Substitutions in a nanobody designed against RelE

The target was RelE, the toxin of a bacterial toxin-antitoxin, or addiction, module. The site comprised a helix (Y11 to T18), the following loop (V19 to I22) and a nearby strand (S62 to L66). All structures and binding effects here are computational estimates that only experiments could confirm.

Target sequence: MTPRTQEKLRYAVAILETVQPIPTKFVKKLTNTDFYELRVSVDNEVRVILFAADNENINLASSVVLLNGFVKKSTKDYDKEITKAINILRRLL

Starting nanobody: QVQLVESGGGVVQPGRSLRLSCAASGFTFSSYAMGWYRQAPGKQRELVASINSDGSYINYADSVKGRFTISRDNSKNTMYLQMNSLKPEDTAVYYCARRSRRYNGVISYSYYWGQGTQVTVSS

Folding the sequences together gives this model.
């Protein structure tokens, strides 16, 4: 992960920590899944899979779990990354 | 026990300044994002400003940008709100709030509120 990408991740995480409601340009629900994506970088297509605990609405959740990060190259990346996210959650729960 | 105690409110004329303080105790202050909220009569409580745990990221409501400054001193367990160029629409009860903590890839939202301090701006 490049230093620029690390800085953008810190900024996106700071948004999750300090802003309510979370601006929709940073967080999008992944349709037909239990997950959201955090949009870390538009230019580099960097995403982090999020899980909102105790409420489906991320703005009402008691906590947000940051799961796997990836570089989106195609829509097929979501299938693989959602599978990884499910496995990560099972190990945490 | 978690305590948040606001001070520095008062009655001032438009255009004047006030500085609010929030003294925190009963938790590790330096680990939490914090915020200032306000509630005017008959209105819902709204976020005025927020600051992450080390102060590296700050967010302001559009209505106060350029007039208000949030800061924190983690060595004193204290958060501040400097309010300049006050307007009658800034009249509200101002609340200190503990917001969130990040640990091991989890952001936990653990809101705790002070009792509030009244700010009244009138001629």
């Amino acid at each position: 992960m490049t230093p620029r990408t690390q800085e953008k991740l810190r900024y996106a995480v700071a948004i999750l920590e300090t802003v309510q409601p979370i601006p929709t340009k940073f967080v999008k629900k992944l349709t037909n899944t239990d997950f959201y994506e955090l949009r870390v970088s538009v230019d580099n297509e960097v995403r982090v899979i999020l899980f909102a605990a105790d409420n489906e609405n991320i703005n009402l959740a008691s906590s947000v779990v940051l799961l796997n990060g990836f570089v989106k190259k195609s829509t097929k990346d979501y299938d693989k990354e959602i599978t990884k996210a499910i496995n990560i959650l099972r190990r945490l729960l | 026990q978690v305590q948040l105690v606001e001070s520095g409110g008062g009655v001032v004329q438009p255009g004047r300044s006030l500085r609010l303080s929030c003294a925190a105790s009963g938790f590790t202050f330096s680990s939490y994002a914090m915020g200032w909220y306000r509630q005017a009569p008959g209105k819902q409580r709204e976020l005025v400003a927020s600051i992450n745990s080390d102060g590296s990221y700050i967010n302001y409501a559009d209505s106060v940008k350029g007039r208000f400054t949030i800061s924190r001193d983690n060595s004193k367990n204290t958060m501040y709100l400097q309010m300049n160029s006050l307007k009658p629409e800034d009249t509200a009860v101002y609340y200190c709030a503990r917001r969130s903590r990040r640990y091991n890839g989890v952001i936990s939202y653990s809101y705790y509120w002070g009792q509030g301090t009244q700010v009244t701006v009138s001629s």

Numbering is sequential along each chain, not by an antibody scheme. Each trial was compared with the parent, the best design up to that point.

Trial 1, Y57T in CDR2, gave a large predicted loss. The tyrosine ring had lain across Y11, A14, I15 and T18 of the target helix. Threonine was probably too short to cover that patch, and the variant could not be placed reliably.

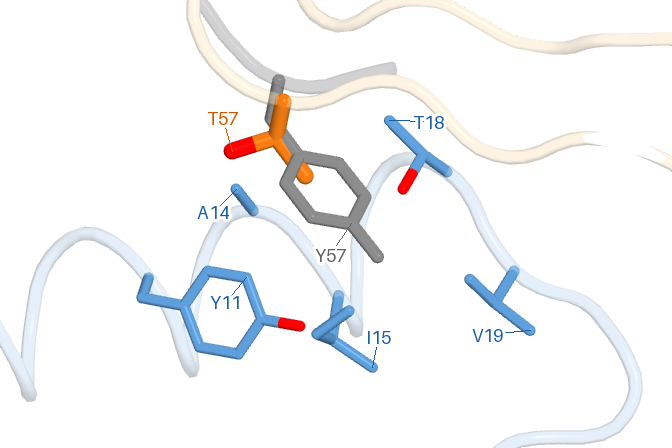
Y57T near target Y11, A14, I15 and T18, with the old side chain gray, the new one orange and target residues blue. The close-ups each come from a single predicted structure, whose polar contacts are dashed; some don't hold up in repeat predictions, and the text doesn't count them.

Trial 2, I107L in CDR3, made a far poorer predicted binder. Isoleucine had rested against target L16, E17 and L66 while its backbone paired with V64. Leucine is similarly hydrophobic but branches differently, so the lack of a dependable pose suggested that shape mattered here.

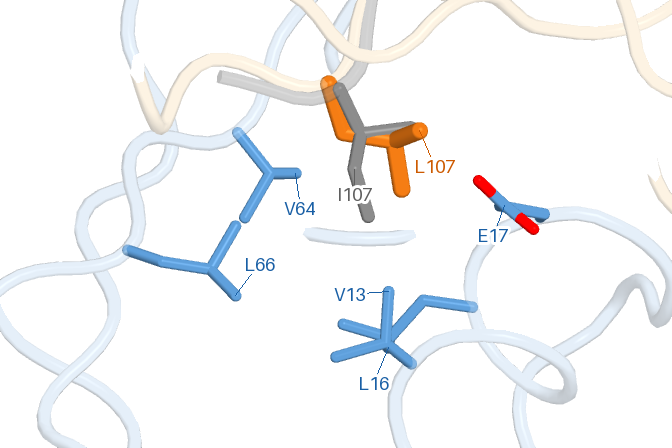
I107L among target L16, E17, V64 and L66.

In trial 3, Y109F with Y111D improved the modelled interface, and both were carried forward. Phenylalanine kept its backbone bond to target S62 but gave up tyrosine's hydrogen bond to the L16 backbone and its packing against V64. Binder D111 lost a bond to target Q20, and binder R99 one to T18. These lost contacts did not explain the gain.

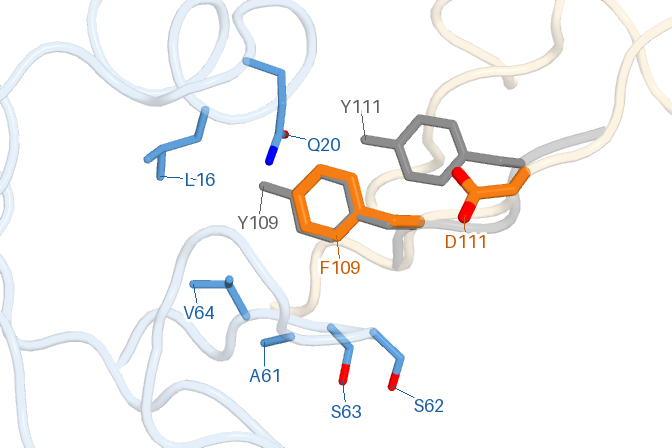
Y109F and Y111D near target L16, Q20 and S62 to V64.

Trial 4, N52L with F109I, was predicted to bind more weakly. Leucine settled against target A14, E17 and T18, which asparagine had only grazed, while isoleucine held target S62 but let go of S63. Losing the ring may have outweighed the new packing.

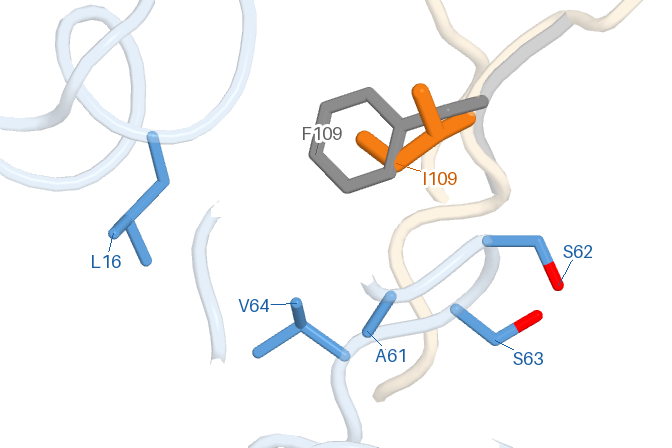
F109I beside target L16 and A61 to V64.

With N52Y and F109T in trial 5, the modelled interface deteriorated sharply. No trustworthy pose emerged. Tyrosine may have crowded the target helix, or threonine may have covered too little of the strand at S62 and S63.

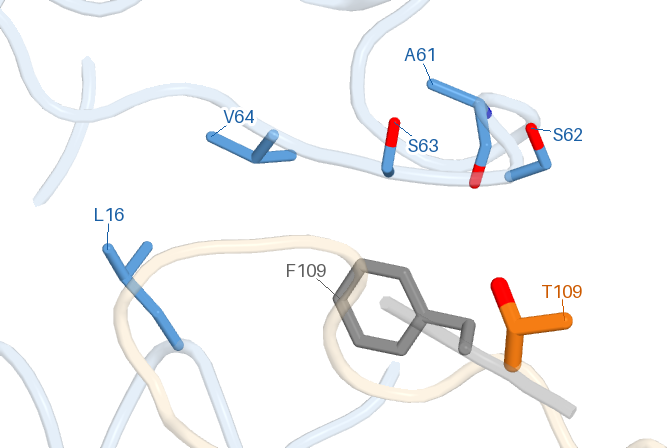
F109T, superposed on the parent's pose, near target L16 and A61 to V64.

Trial 6 combined G105Q and F109W for a large predicted loss. Glutamine added a bond to the target L66 backbone, and tryptophan reached L16, Q20, I22 and V64. However, binder R102 lost its salt bridge to target E17, and CDR2 lost contact with target I15 and V19, as though the added bulk had shifted the nanobody.

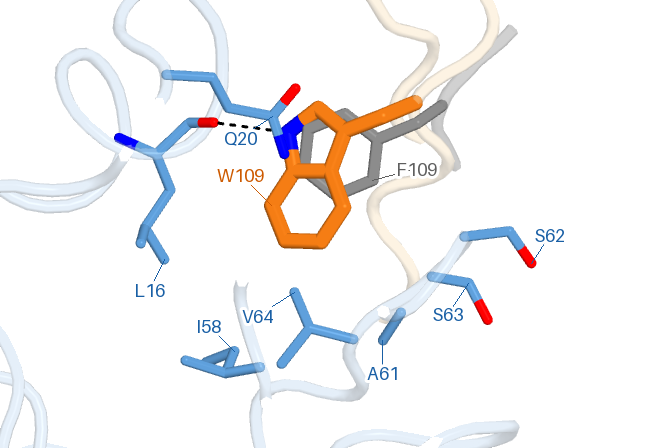
F109W near target L16, Q20 and S62 to V64.

Trial 7, R99K with S100G, was predicted to bind much more weakly. Lysine skimmed the target as arginine had, and glycine still bonded to the target E17 backbone. Farther away, binder S50 and Y57 both lost their hold on target T18, perhaps because a more flexible CDR3 seated the helix differently.

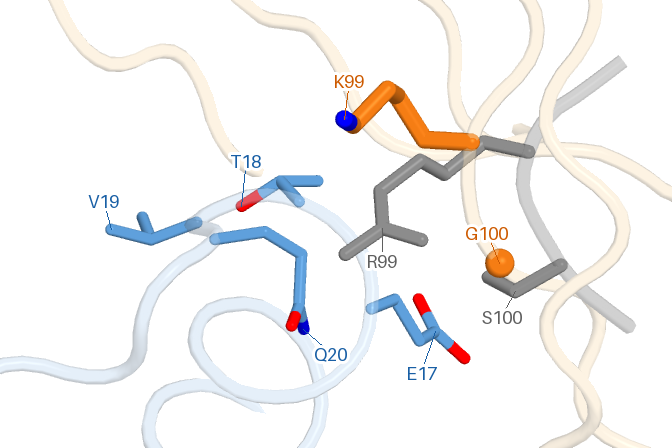
R99K and S100G beside target E17 to Q20.

A33I and R102F, in trial 8, produced a far poorer predicted binder. The small CDR1 alanine had touched target E17, and the arginine had formed a salt bridge with that same glutamate. Crowding or the loss of charge pairing could have contributed, but there was no credible complex to inspect.

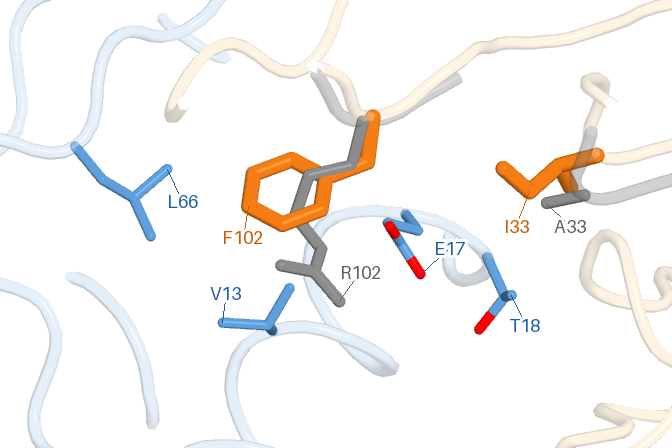
A33I and R102F around target V13, E17, T18 and L66.

Trial 9, S100D with F109L, brought a steep predicted loss and left the pose uncertain. Serine had bonded to the target E17 backbone, so aspartate may have put two negative charges close together. Leucine also removed the ring that had covered target S62 and S63.

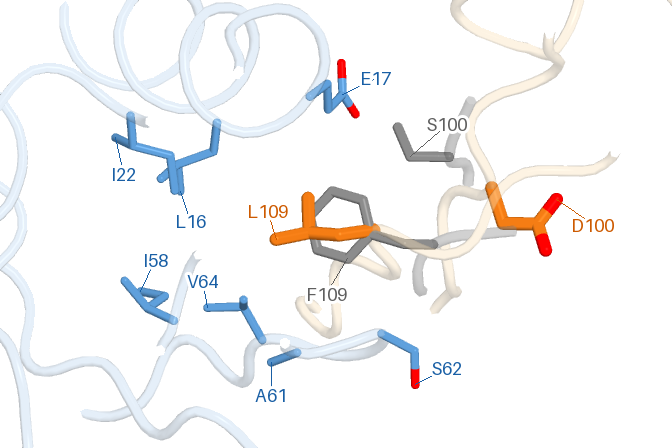
S100D and F109L near target L16, E17, S62 and V64.

Trial 10, F109Y, was predicted to bind more tightly and became the parent. Restoring the hydroxyl recovered the bond to the target L16 backbone and the packing against V64, a plausible source of the gain, although binder Y57 slipped off target T18. This design differed from the start only by Y111D, which identified that substitution as the useful half of trial 3.

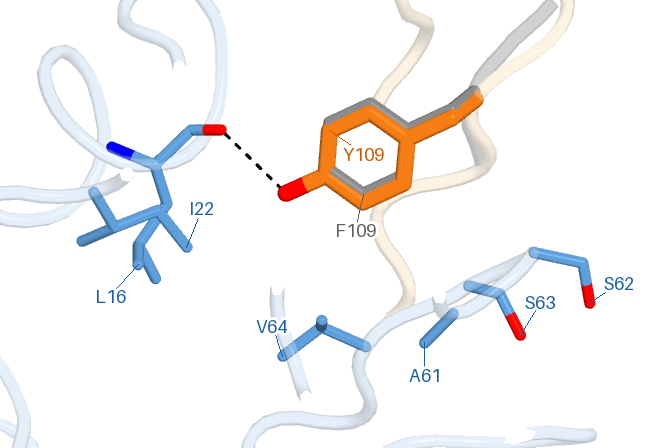
F109Y beside target L16, I22 and S62 to V64.

In trial 11, S100K with I107Y made the modelled interface deteriorate badly. A small hydrogen-bonding residue at target E17 and a compact one against L16, E17 and L66 both became much larger. Crowding seemed likely, though the nanobody's position was too uncertain to show it.

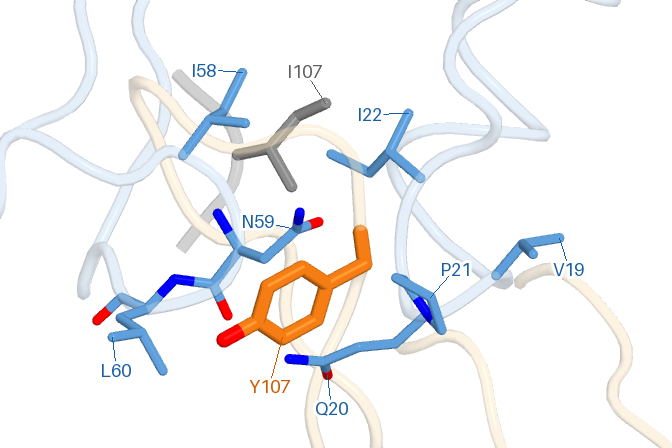
I107Y, superposed on the parent's pose, with target V19 to I22 and I58 to L60.

Trial 12, R102F with D111L, gave a predicted gain, and both substitutions were kept. Phenylalanine surrendered the salt bridge to target E17 but spanned V13 and L66, a hydrophobic pair well suited to a ring. Leucine, like aspartate before it, made no lasting contact. Binder Y57 regained target T18, and binder R99 bonded to the E17 and T18 backbones. Neither substitution was tested alone, but the result cast suspicion on A33I in trial 8.

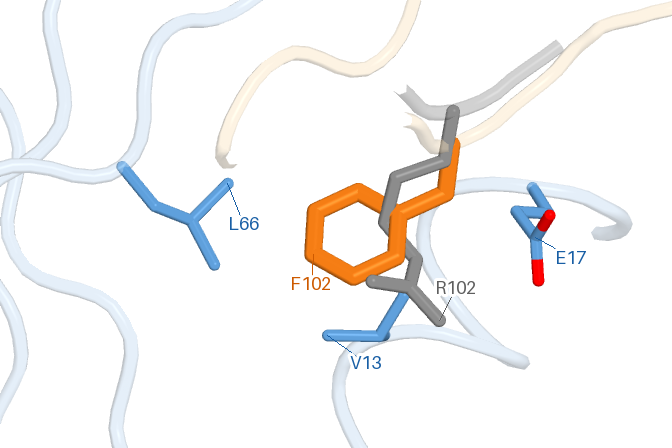
R102F near target V13, E17 and L66.

Trial 13 paired S50Q with Y57W and yielded a much poorer predicted binder. Tryptophan covered the same helix residues as tyrosine, but glutamine lost serine's bond to the target T18 backbone. Binder A33 and N59 also lost their packing, suggesting that the larger side chains held the helix away.

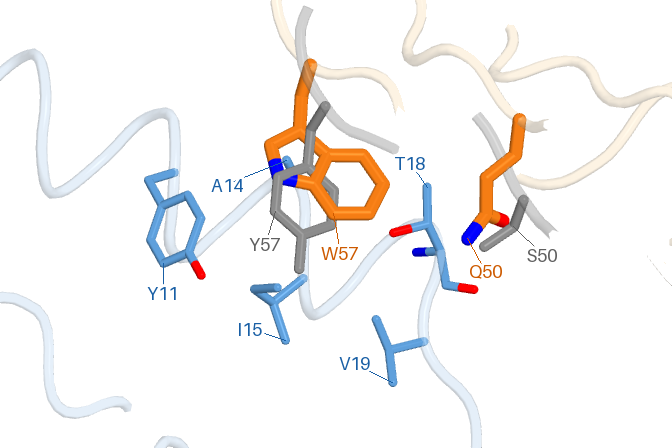
S50Q and Y57W near target Y11, A14, I15 and T18.

R99Y and I107N, in trial 14, caused a large predicted loss, with no convincing pose. Tyrosine probably could not reproduce arginine's bonds to the target E17 and T18 backbones, and asparagine put a polar amide where isoleucine had met hydrophobic L16 and L66.

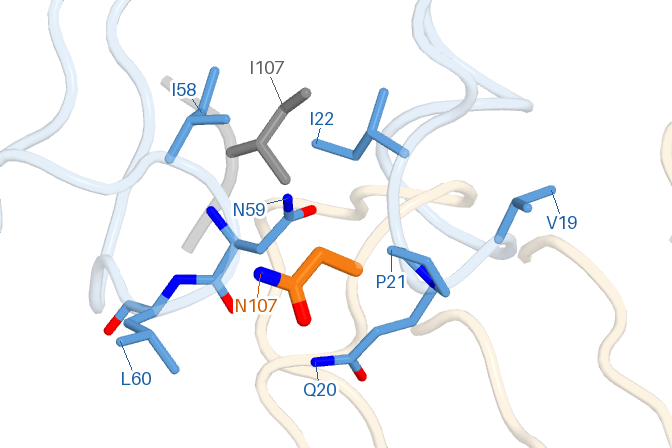
I107N, overlaid on the parent's pose, with target V19 to I22 and I58 to L60.

Trial 15, S100G with Y109L, was predicted to bind far more weakly. Glycine lost serine's bond to target E17. Leucine preserved the backbone pairing with target S62 but neither the L16 bond nor the S63 contact. Both changes removed a hydroxyl, and either could have been costly.

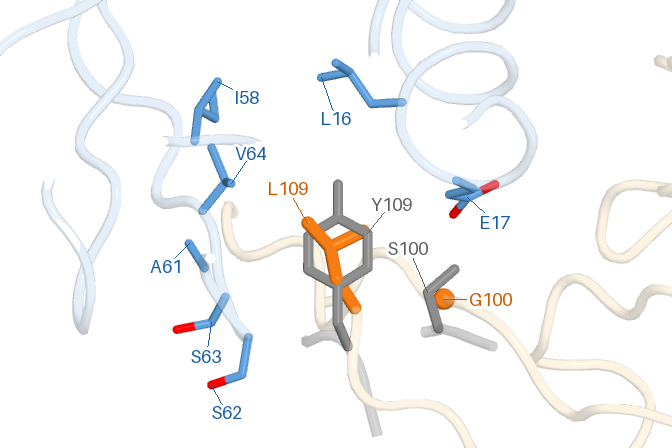
S100G and Y109L near target L16, E17, S62 and S63.

In trial 16, Y57D with G105I made a far poorer predicted binder, whose placement was unreliable. Aspartate offered a charge to a largely hydrophobic helix face, while isoleucine may have strained the loop where glycine had paired with the target L66 backbone.

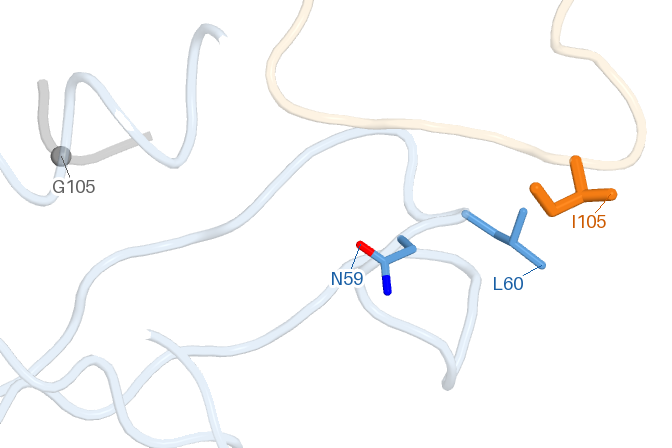
G105I, overlaid on the parent's pose, with target N59 and L60.

Trial 17 introduced A33N alone, and the modelled interface deteriorated greatly. Asparagine added a hydrogen bond to target E17, but binder S50 lost target T18 and binder N59 lost V19. There seemed to be little room for anything larger than alanine, consistent with trial 8.

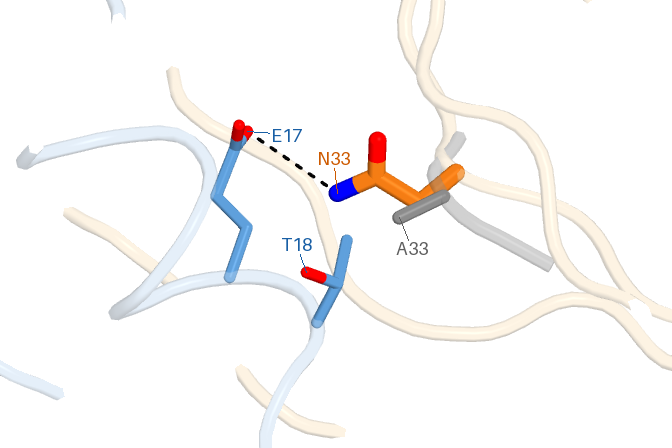
A33N beside target E17 and T18.

Trial 18, N52S with F102R, resulted in a predicted loss. Serine engaged target A14 and T18, and arginine restored the E17 salt bridge at the expense of the L66 contact. Binder R99 also lost its bond to target E17. The result fitted a preference for phenylalanine at 102 without isolating it.

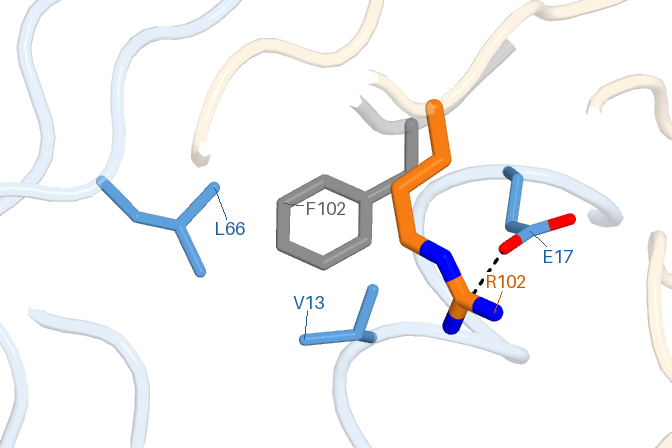
F102R near target V13, E17 and L66.

Trial 19, S50D with R101S, was predicted to bind much more weakly. Aspartate lost serine's bond to the target T18 backbone, plausibly because a carboxylate cannot donate a hydrogen bond. The arginine had only brushed target E17, but its removal, together with the new acid, may have made the charge balance there less favorable.

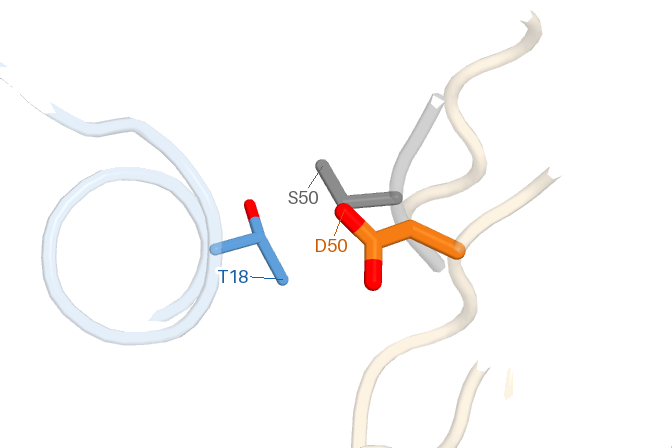
S50D beside target T18.

The best design overall came from trial 12. It carried R102F and Y111L relative to the start, had a confidently modelled interface and was predicted to bind far more tightly than the starting nanobody.

Final nanobody: QVQLVESGGGVVQPGRSLRLSCAASGFTFSSYAMGWYRQAPGKQRELVASINSDGSYINYADSVKGRFTISRDNSKNTMYLQMNSLKPEDTAVYYCARRSRFYNGVISYSLYWGQGTQVTVSS

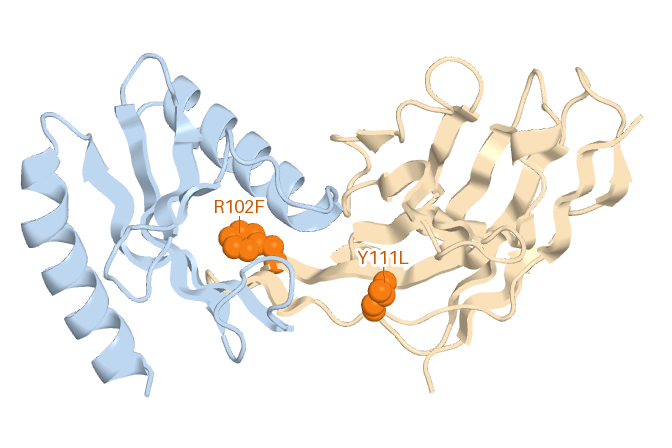
The final complex, with the target pale blue, the binder pale orange and side chains that differ from the start as orange spheres.

Along the target strand, the predictions favor a CDR3 whose backbone pairs with L66, V64 and S62 through binder G105, I107 and Y109, with V106 resting on target V65. They prefer isoleucine at 107, even over leucine, and tyrosine at 109, which offers both a ring and a bond to the target L16 backbone. Phenylalanine at 102 appears to suit target V13 and L66, though its benefit was not separated from that of leucine at 111, a position that needed no steady contact.

Against the helix, they favor tyrosine at binder position 57, a small alanine at 33, and serines at 50 and 100 with arginine at 99 to bond the backbone of target E17 and T18. They argue against bulk at 33, 50 and 100, acids at 50, 57 and 100, and losing the rings at 57 and 109, although much of that evidence came from paired substitutions. Extra local contacts did not bring a predicted gain when they loosened several others around the helix.